Variants of a nanobody against a Bacillales adhesin

The target is an adhesin from Bacillales, possibly a single domain of it: MKITEVAENKLLEMIKENGAQGIRFYFAGQGCCGPQLGVSLDSPETTDKVLMINKIQVAMDERVQDMTEAVVIDFTEGGLVLSGLPEQNC

The starting nanobody, numbered sequentially along its chain: QVQLVESGGALVQPGGSLRLSCAASGFTVSNSGMRWYRQAPGKEREWVAYILASGGSTSYEDSVKGRFTISRDDARNTVYLQMNSLKPEDTAVYYCAKFDLRPNSPDPFSWGQGTQVTVSS

The two are predicted to dock like this:
């Protein structure tokens, strides 16, 4: 996974301002088209895969770890966005 | 739909205490980190306190540390901010907020309407 320079700067500000350690990709439940994920500012769980992406600590729930491989976090006019998620086949 | 409703703001004298409440609906507060912010007249909104979803660890902005306490009541789906030793510079509208970035949802923050706290000598 990748974090653009613009998104990294924004995330670093948010992490600092909110007293967090980094970001966490979490399992948001099972959708009709497969597992769903979200991103929070929570601390890692004991079973998470934890990486440093540039300057950002990234924790990943094992159930969504494979889904994040091609993910790109960007910052656009509308705010933070996630792209590169696996195509859903329902 | 996520809804956050702040209450408990009042006029108090310096040195006084006040407890703010944030009633949440559309999500469970214990599954999400929760935050308090404030915005004083003519200033930008600033972070005040944070409570993590997992384990309930707390963090505070330096100017309120030791005076303010964030907590939550999972049974009532409500977050609190206990404010002690209030000072005139604590005068602001206080907001609770939630962060959660999802696909197809570019704004990760949900905000309440705010509650006015006025500390006047």

Every structure and outcome here is a computational prediction, with no lab measurement behind it.

We begin with R to T at position 35, in CDR1. The arginine hydrogen-bonds to target N18 and rests against both it and L41. The predicted verdict is an impaired binder. No reliable pose emerges, but threonine is probably too short to reach those partners.

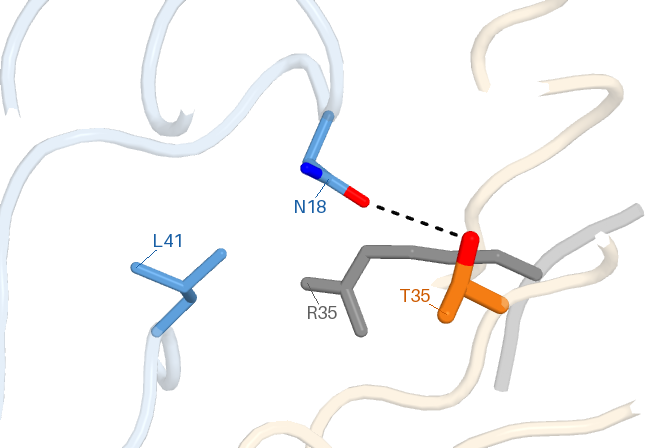
R to T at position 35 near target N18 and L41, with the old side chain gray, the new one orange and target residues blue. In every panel, a dashed line is a polar contact in that particular model; only those that persist from model to model count as bonds in the text.

Round 2 tries R to M at position 102, in CDR3, where the arginine hydrogen-bonds to target Y26. Modelled binding moves downward. The variant's placement is uncertain, though methionine presumably cannot replace that polar contact.

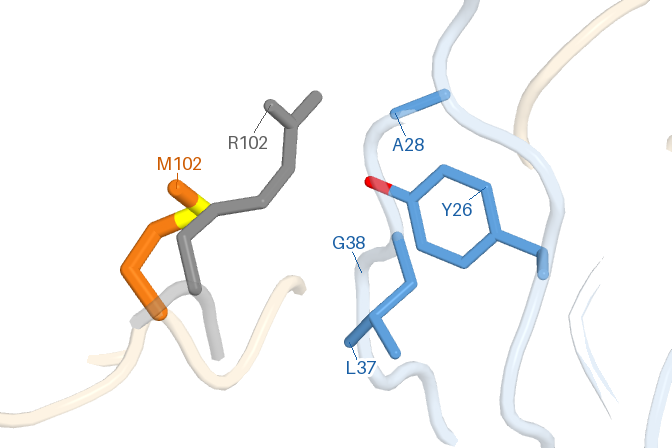
R to M at position 102, near target Y26 and L37.

Round 3 is F to L at position 99, in CDR3, whose ring lies against target M14, V39, S40 and L41. This is expected to weaken the complex. There is no dependable pose to inspect, and the starting design remains the incumbent.

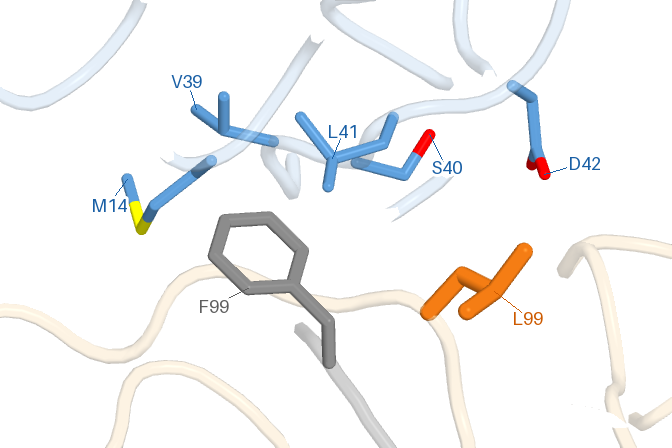
F to L at position 99, near target M14, V39 and L41.

Round 4 makes L to R at position 52, in CDR2, where leucine only grazes target D42 and S43. Make this mutation and predicted binding goes up, so it is carried forward. The arginine forms a salt bridge with target E45 and hydrogen-bonds to the P44 backbone, while binder Y50 gains a hydrogen bond to target D42. A long, positive side chain seems to suit this acidic loop.

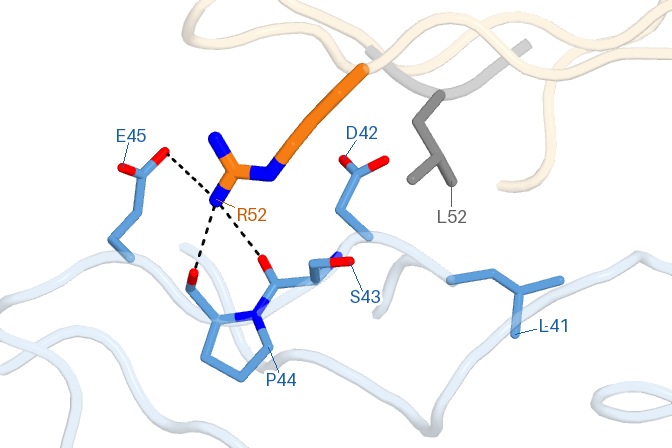
L to R at position 52, near target D42 through E45.

Round 5 repeats R to T at position 35 on the new incumbent, where the arginine contacts target N18 and hydrogen-bonds to the N18 and L41 backbones. The variant is predicted to bind worse. Threonine hardly reaches N18, and binder W47, Y50 and R52 also lose contacts, suggesting that the arginine helps seat its neighbours.

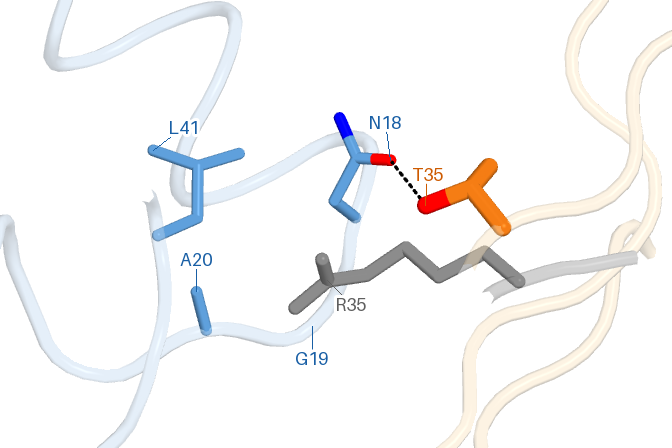
R to T at position 35, near target N18, G19 and L41.

Round 6 is D to E at position 100, in CDR3. The aspartate leans on target Y26 and hydrogen-bonds to it. The computed verdict is an equivalent binder, so the aspartate stays. Glutamate keeps both interactions, apparently accommodating its extra length, although binder F109 loses contact with target M14.

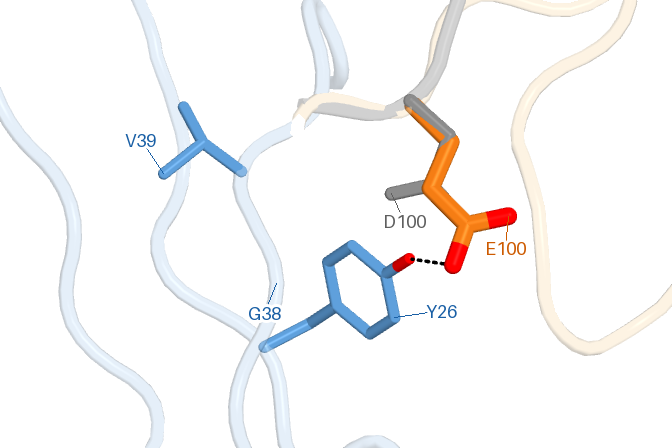
D to E at position 100, near target Y26.

Round 7 returns to F to L at position 99, with the ring still against target M14 and V39 through L41. Relative to the incumbent, modelled binding falls. Leucine contacts target N18 and L41, and backbone hydrogen bonds appear, but binder L101 and P103 lose target L82 and L85 respectively. The new bonds seem not to repay the lost hydrophobic packing.

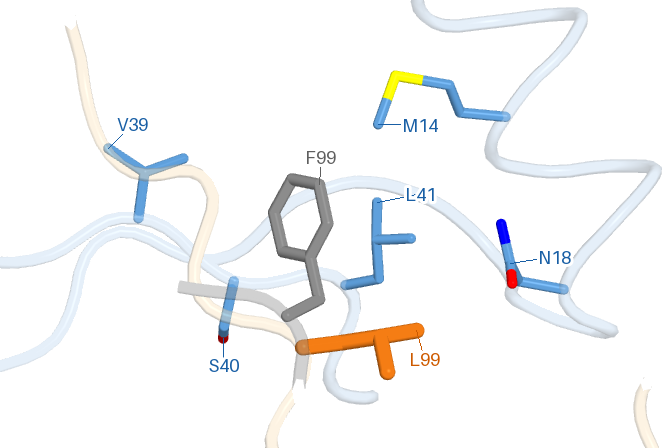
F to L at position 99, near target M14, N18 and L41.

Round 8 tries Y to S at position 50, in CDR2, where tyrosine hydrogen-bonds to target D42. This is expected to weaken the complex greatly. The pose is unresolved, but serine probably holds its hydroxyl too near the backbone to span the gap.

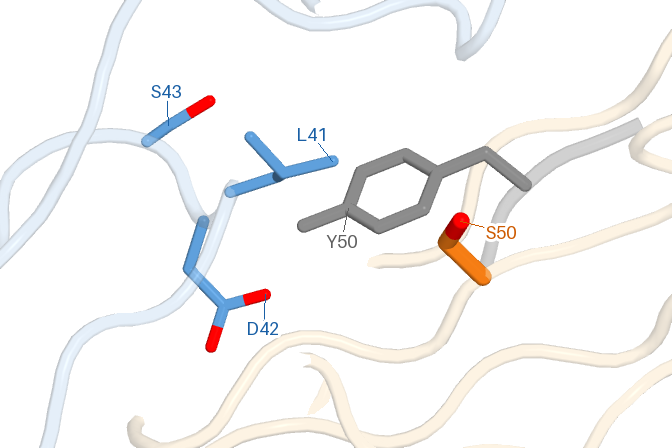
Y to S at position 50, near target D42 and S43.

Round 9 makes F to M at position 99, replacing the ring that covers target M14 and V39 through L41. With this mutation, predicted binding drops sharply. No trustworthy pose results; a flexible chain may be a poor substitute for a flat ring, even when hydrophobic.

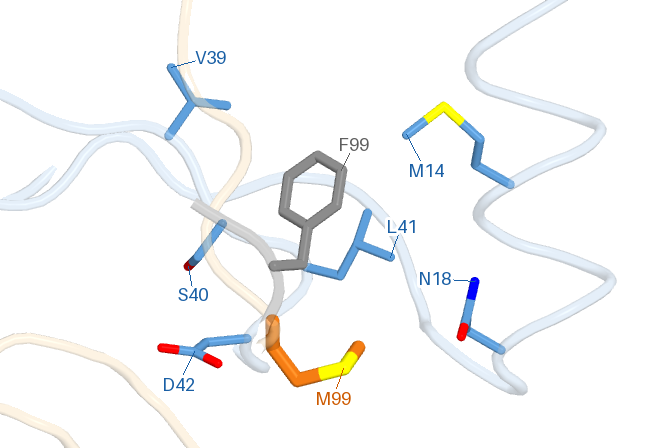
F to M at position 99, near target M14, V39 and L41.

Round 10 is D to G at position 100, removing the side chain that bonds to target Y26. This variant is modelled to bind worse. Glycine merely brushes target Y26 and V39, and binder F109 comes off target N18. Since glutamate is tolerated, the missing carboxylate is a likely cause, perhaps along with a looser loop.

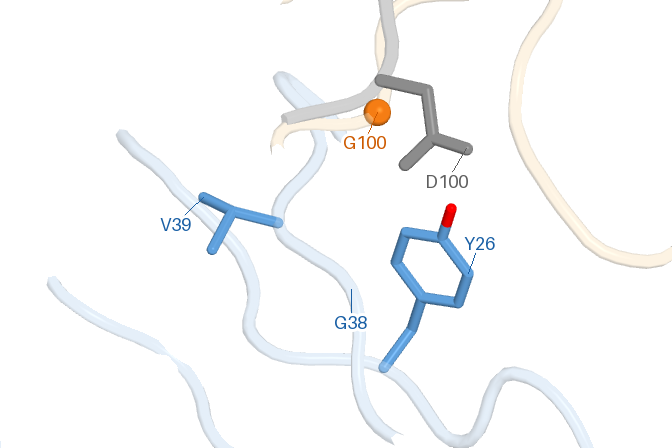
D to G at position 100, near target Y26 and V39.

Round 11 tries R to V at position 35, where arginine bonds to the target backbone at N18 and L41. The predicted verdict is a severely impaired binder. Its placement is unreliable, but valine, short like threonine and without a polar group, could not supply those bonds.

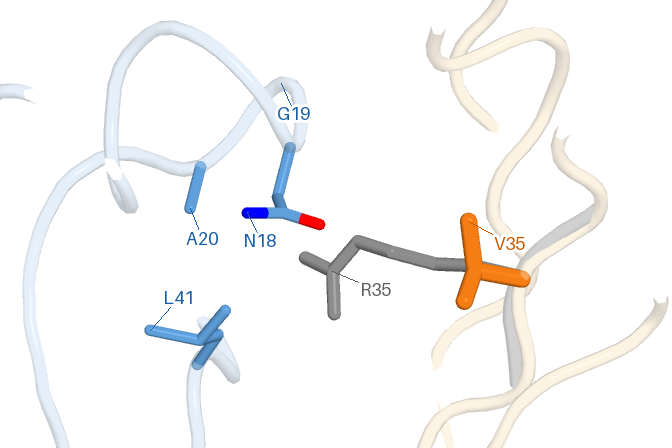
R to V at position 35, laid onto the earlier design's pose, near target N18 and L41.

Round 12 is P to H at position 106, in CDR3, where proline skims target G78 and L80. Modelled binding moves upward, and this variant becomes the incumbent. Histidine settles against target G78 and V81, so the larger side chain probably reaches surface that proline leaves uncovered.

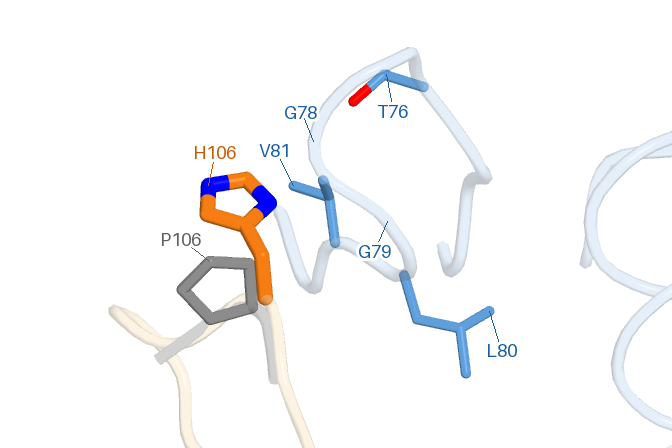
P to H at position 106, near target G78, L80 and V81.

Round 13 makes S to T at position 54, in CDR2, where serine hydrogen-bonds to target E45. This is expected to leave binding about the same, and serine is retained. Threonine preserves the bond and adds packing against E45, while binder R52 trades packing for a hydrogen bond at target S43. The shared hydroxyl may be what matters.

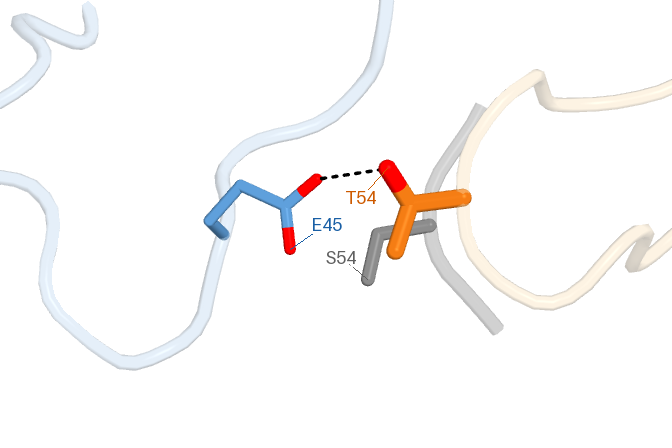
S to T at position 54, near target E45.

Round 14 tries P to I at position 103, a CDR3 proline resting on target L85. Make this swap and computed binding goes down. Isoleucine only grazes target L80 and L82, and binder L101 and R52 lose their packing on target L82 and S43. Proline's rigidity plausibly shapes the loop to fit these leucines.

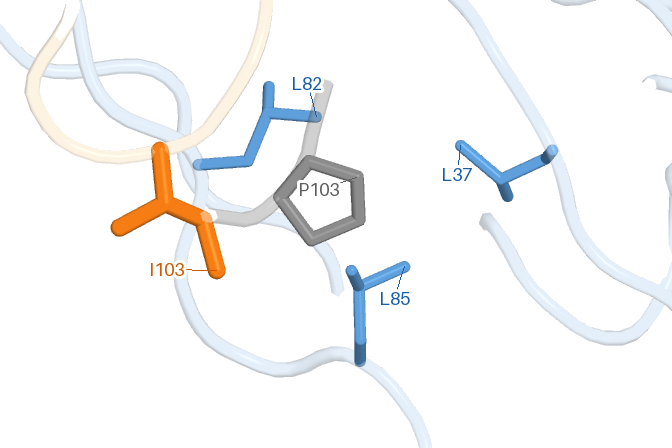
P to I at position 103, near target L82 and L85.

Round 15 revisits F to L at position 99, now alongside binder H106, with the ring's partners unchanged. The variant is predicted to bind far worse. Leucine touches target L41 and makes a backbone hydrogen bond with it, but gives up M14, V39 and S40. CDR3 again loses packing on target L82 and L85, which suggests the loop shifts without the ring.

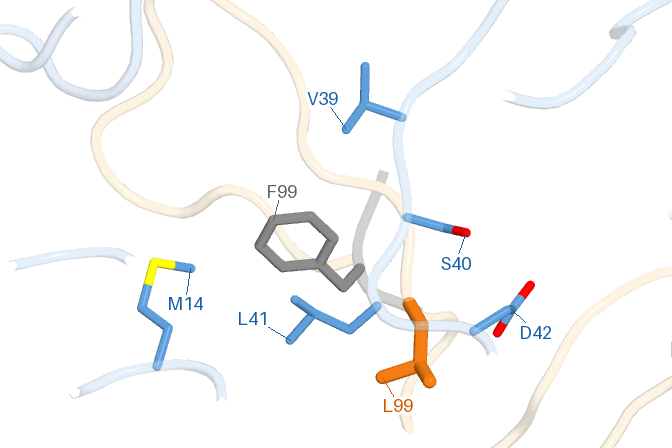
F to L at position 99, near target M14 and V39 through D42.

Round 16 is F to Q at position 99, on the same target patch of M14 and V39 through L41. The computed verdict is a much poorer binder. Glutamine makes only a backbone hydrogen bond to target L41, and despite gains elsewhere, the same packing on L82 and L85 goes. A polar amide seems ill suited to this largely nonpolar surface.

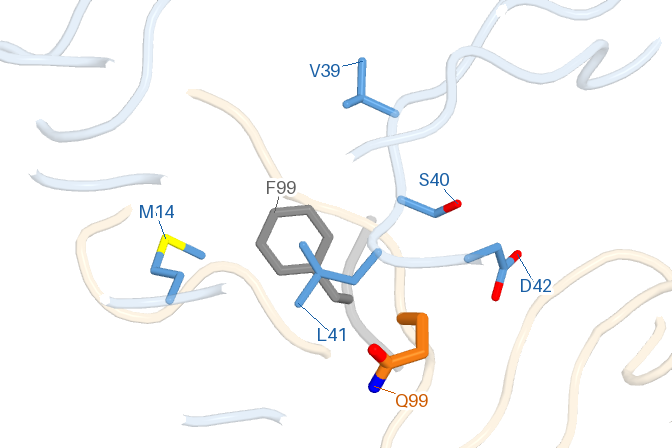
F to Q at position 99, near target M14, V39 and L41.

Round 17 makes G to A at position 33, in CDR1, where the glycine backbone hydrogen-bonds to target D42. Modelled binding rises, giving a new incumbent. Alanine sits against D42, which now bonds to the backbone of binder A53, and binder R52 exchanges packing for hydrogen bonds at target S43. The methyl probably fills a small gap and helps settle CDR2.

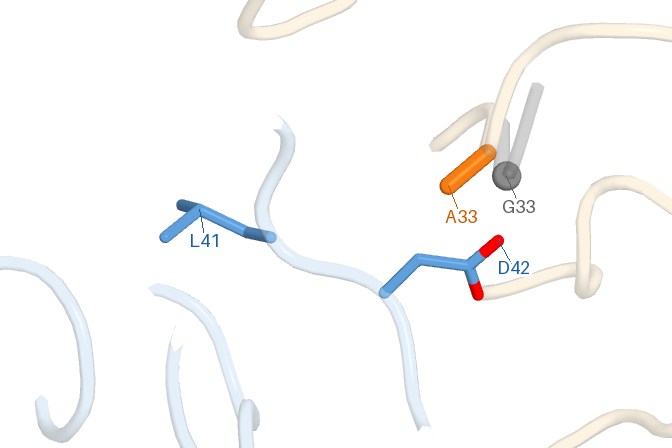
G to A at position 33, near target L41 and D42.

Round 18 tries Y to R at position 50, where tyrosine hydrogen-bonds to target D42 and the S43 backbone. This is expected to weaken the complex severely. Arginine instead forms a salt bridge with target E17, while binder A33 loses target D42 and binder R52 loses its bonds to target S43. The new charge pair apparently cannot replace that network.

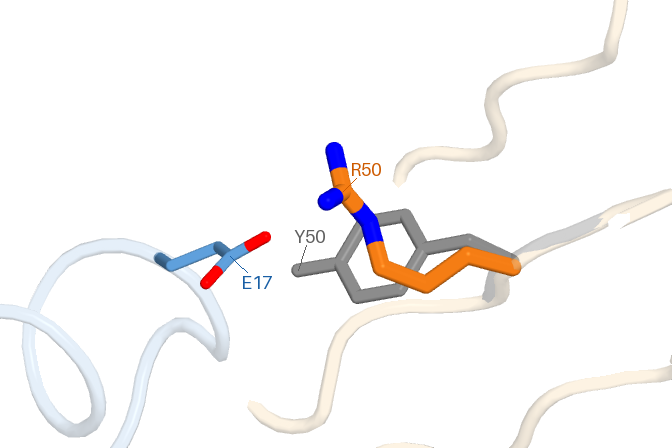
Y to R at position 50 near target E17, with the old binder laid onto the new pose.

The best design is that of round 17, combining G to A at position 33, L to R at position 52 and P to H at position 106. It is predicted to bind far better than the start, with moderate confidence in its interface.

Its sequence: QVQLVESGGALVQPGGSLRLSCAASGFTVSNSAMRWYRQAPGKEREWVAYIRASGGSTSYEDSVKGRFTISRDDARNTVYLQMNSLKPEDTAVYYCAKFDLRPNSHDPFSWGQGTQVTVSS

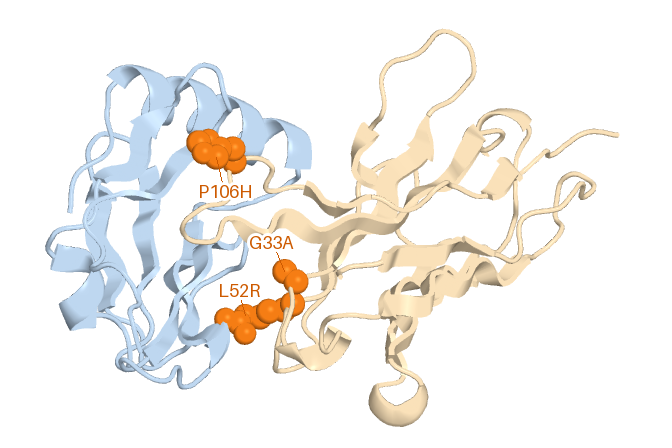
The whole final complex, with the target pale blue, the binder pale orange and side chains that differ from the start as orange spheres.

Against this target, the predictions favor a hydrophobic CDR3 face beside a polar network. Binder F99 supplies an aromatic ring over target M14 and V39 through L41, while binder L101 and a rigid P103 cover target L80, L82 and L85. Binder H106 extends that face to target G78 and V81. Near target Y26 and L37, either acidic residue serves at position 100, and arginine is preferred to methionine at 102.

On the polar side, they favor a long arginine at binder position 35, reaching the target backbone at N18 and L41. The target's acidic loop, D42 through E45, is best met by alanine at 33, tyrosine at 50, arginine at 52 and serine or threonine at 54. They argue against shortening position 35, replacing the rings at 50 or 99, and placing glycine at 100 or isoleucine at 103. A new hydrogen bond or salt bridge is no sign of better predicted binding when neighbouring contacts are lost with it.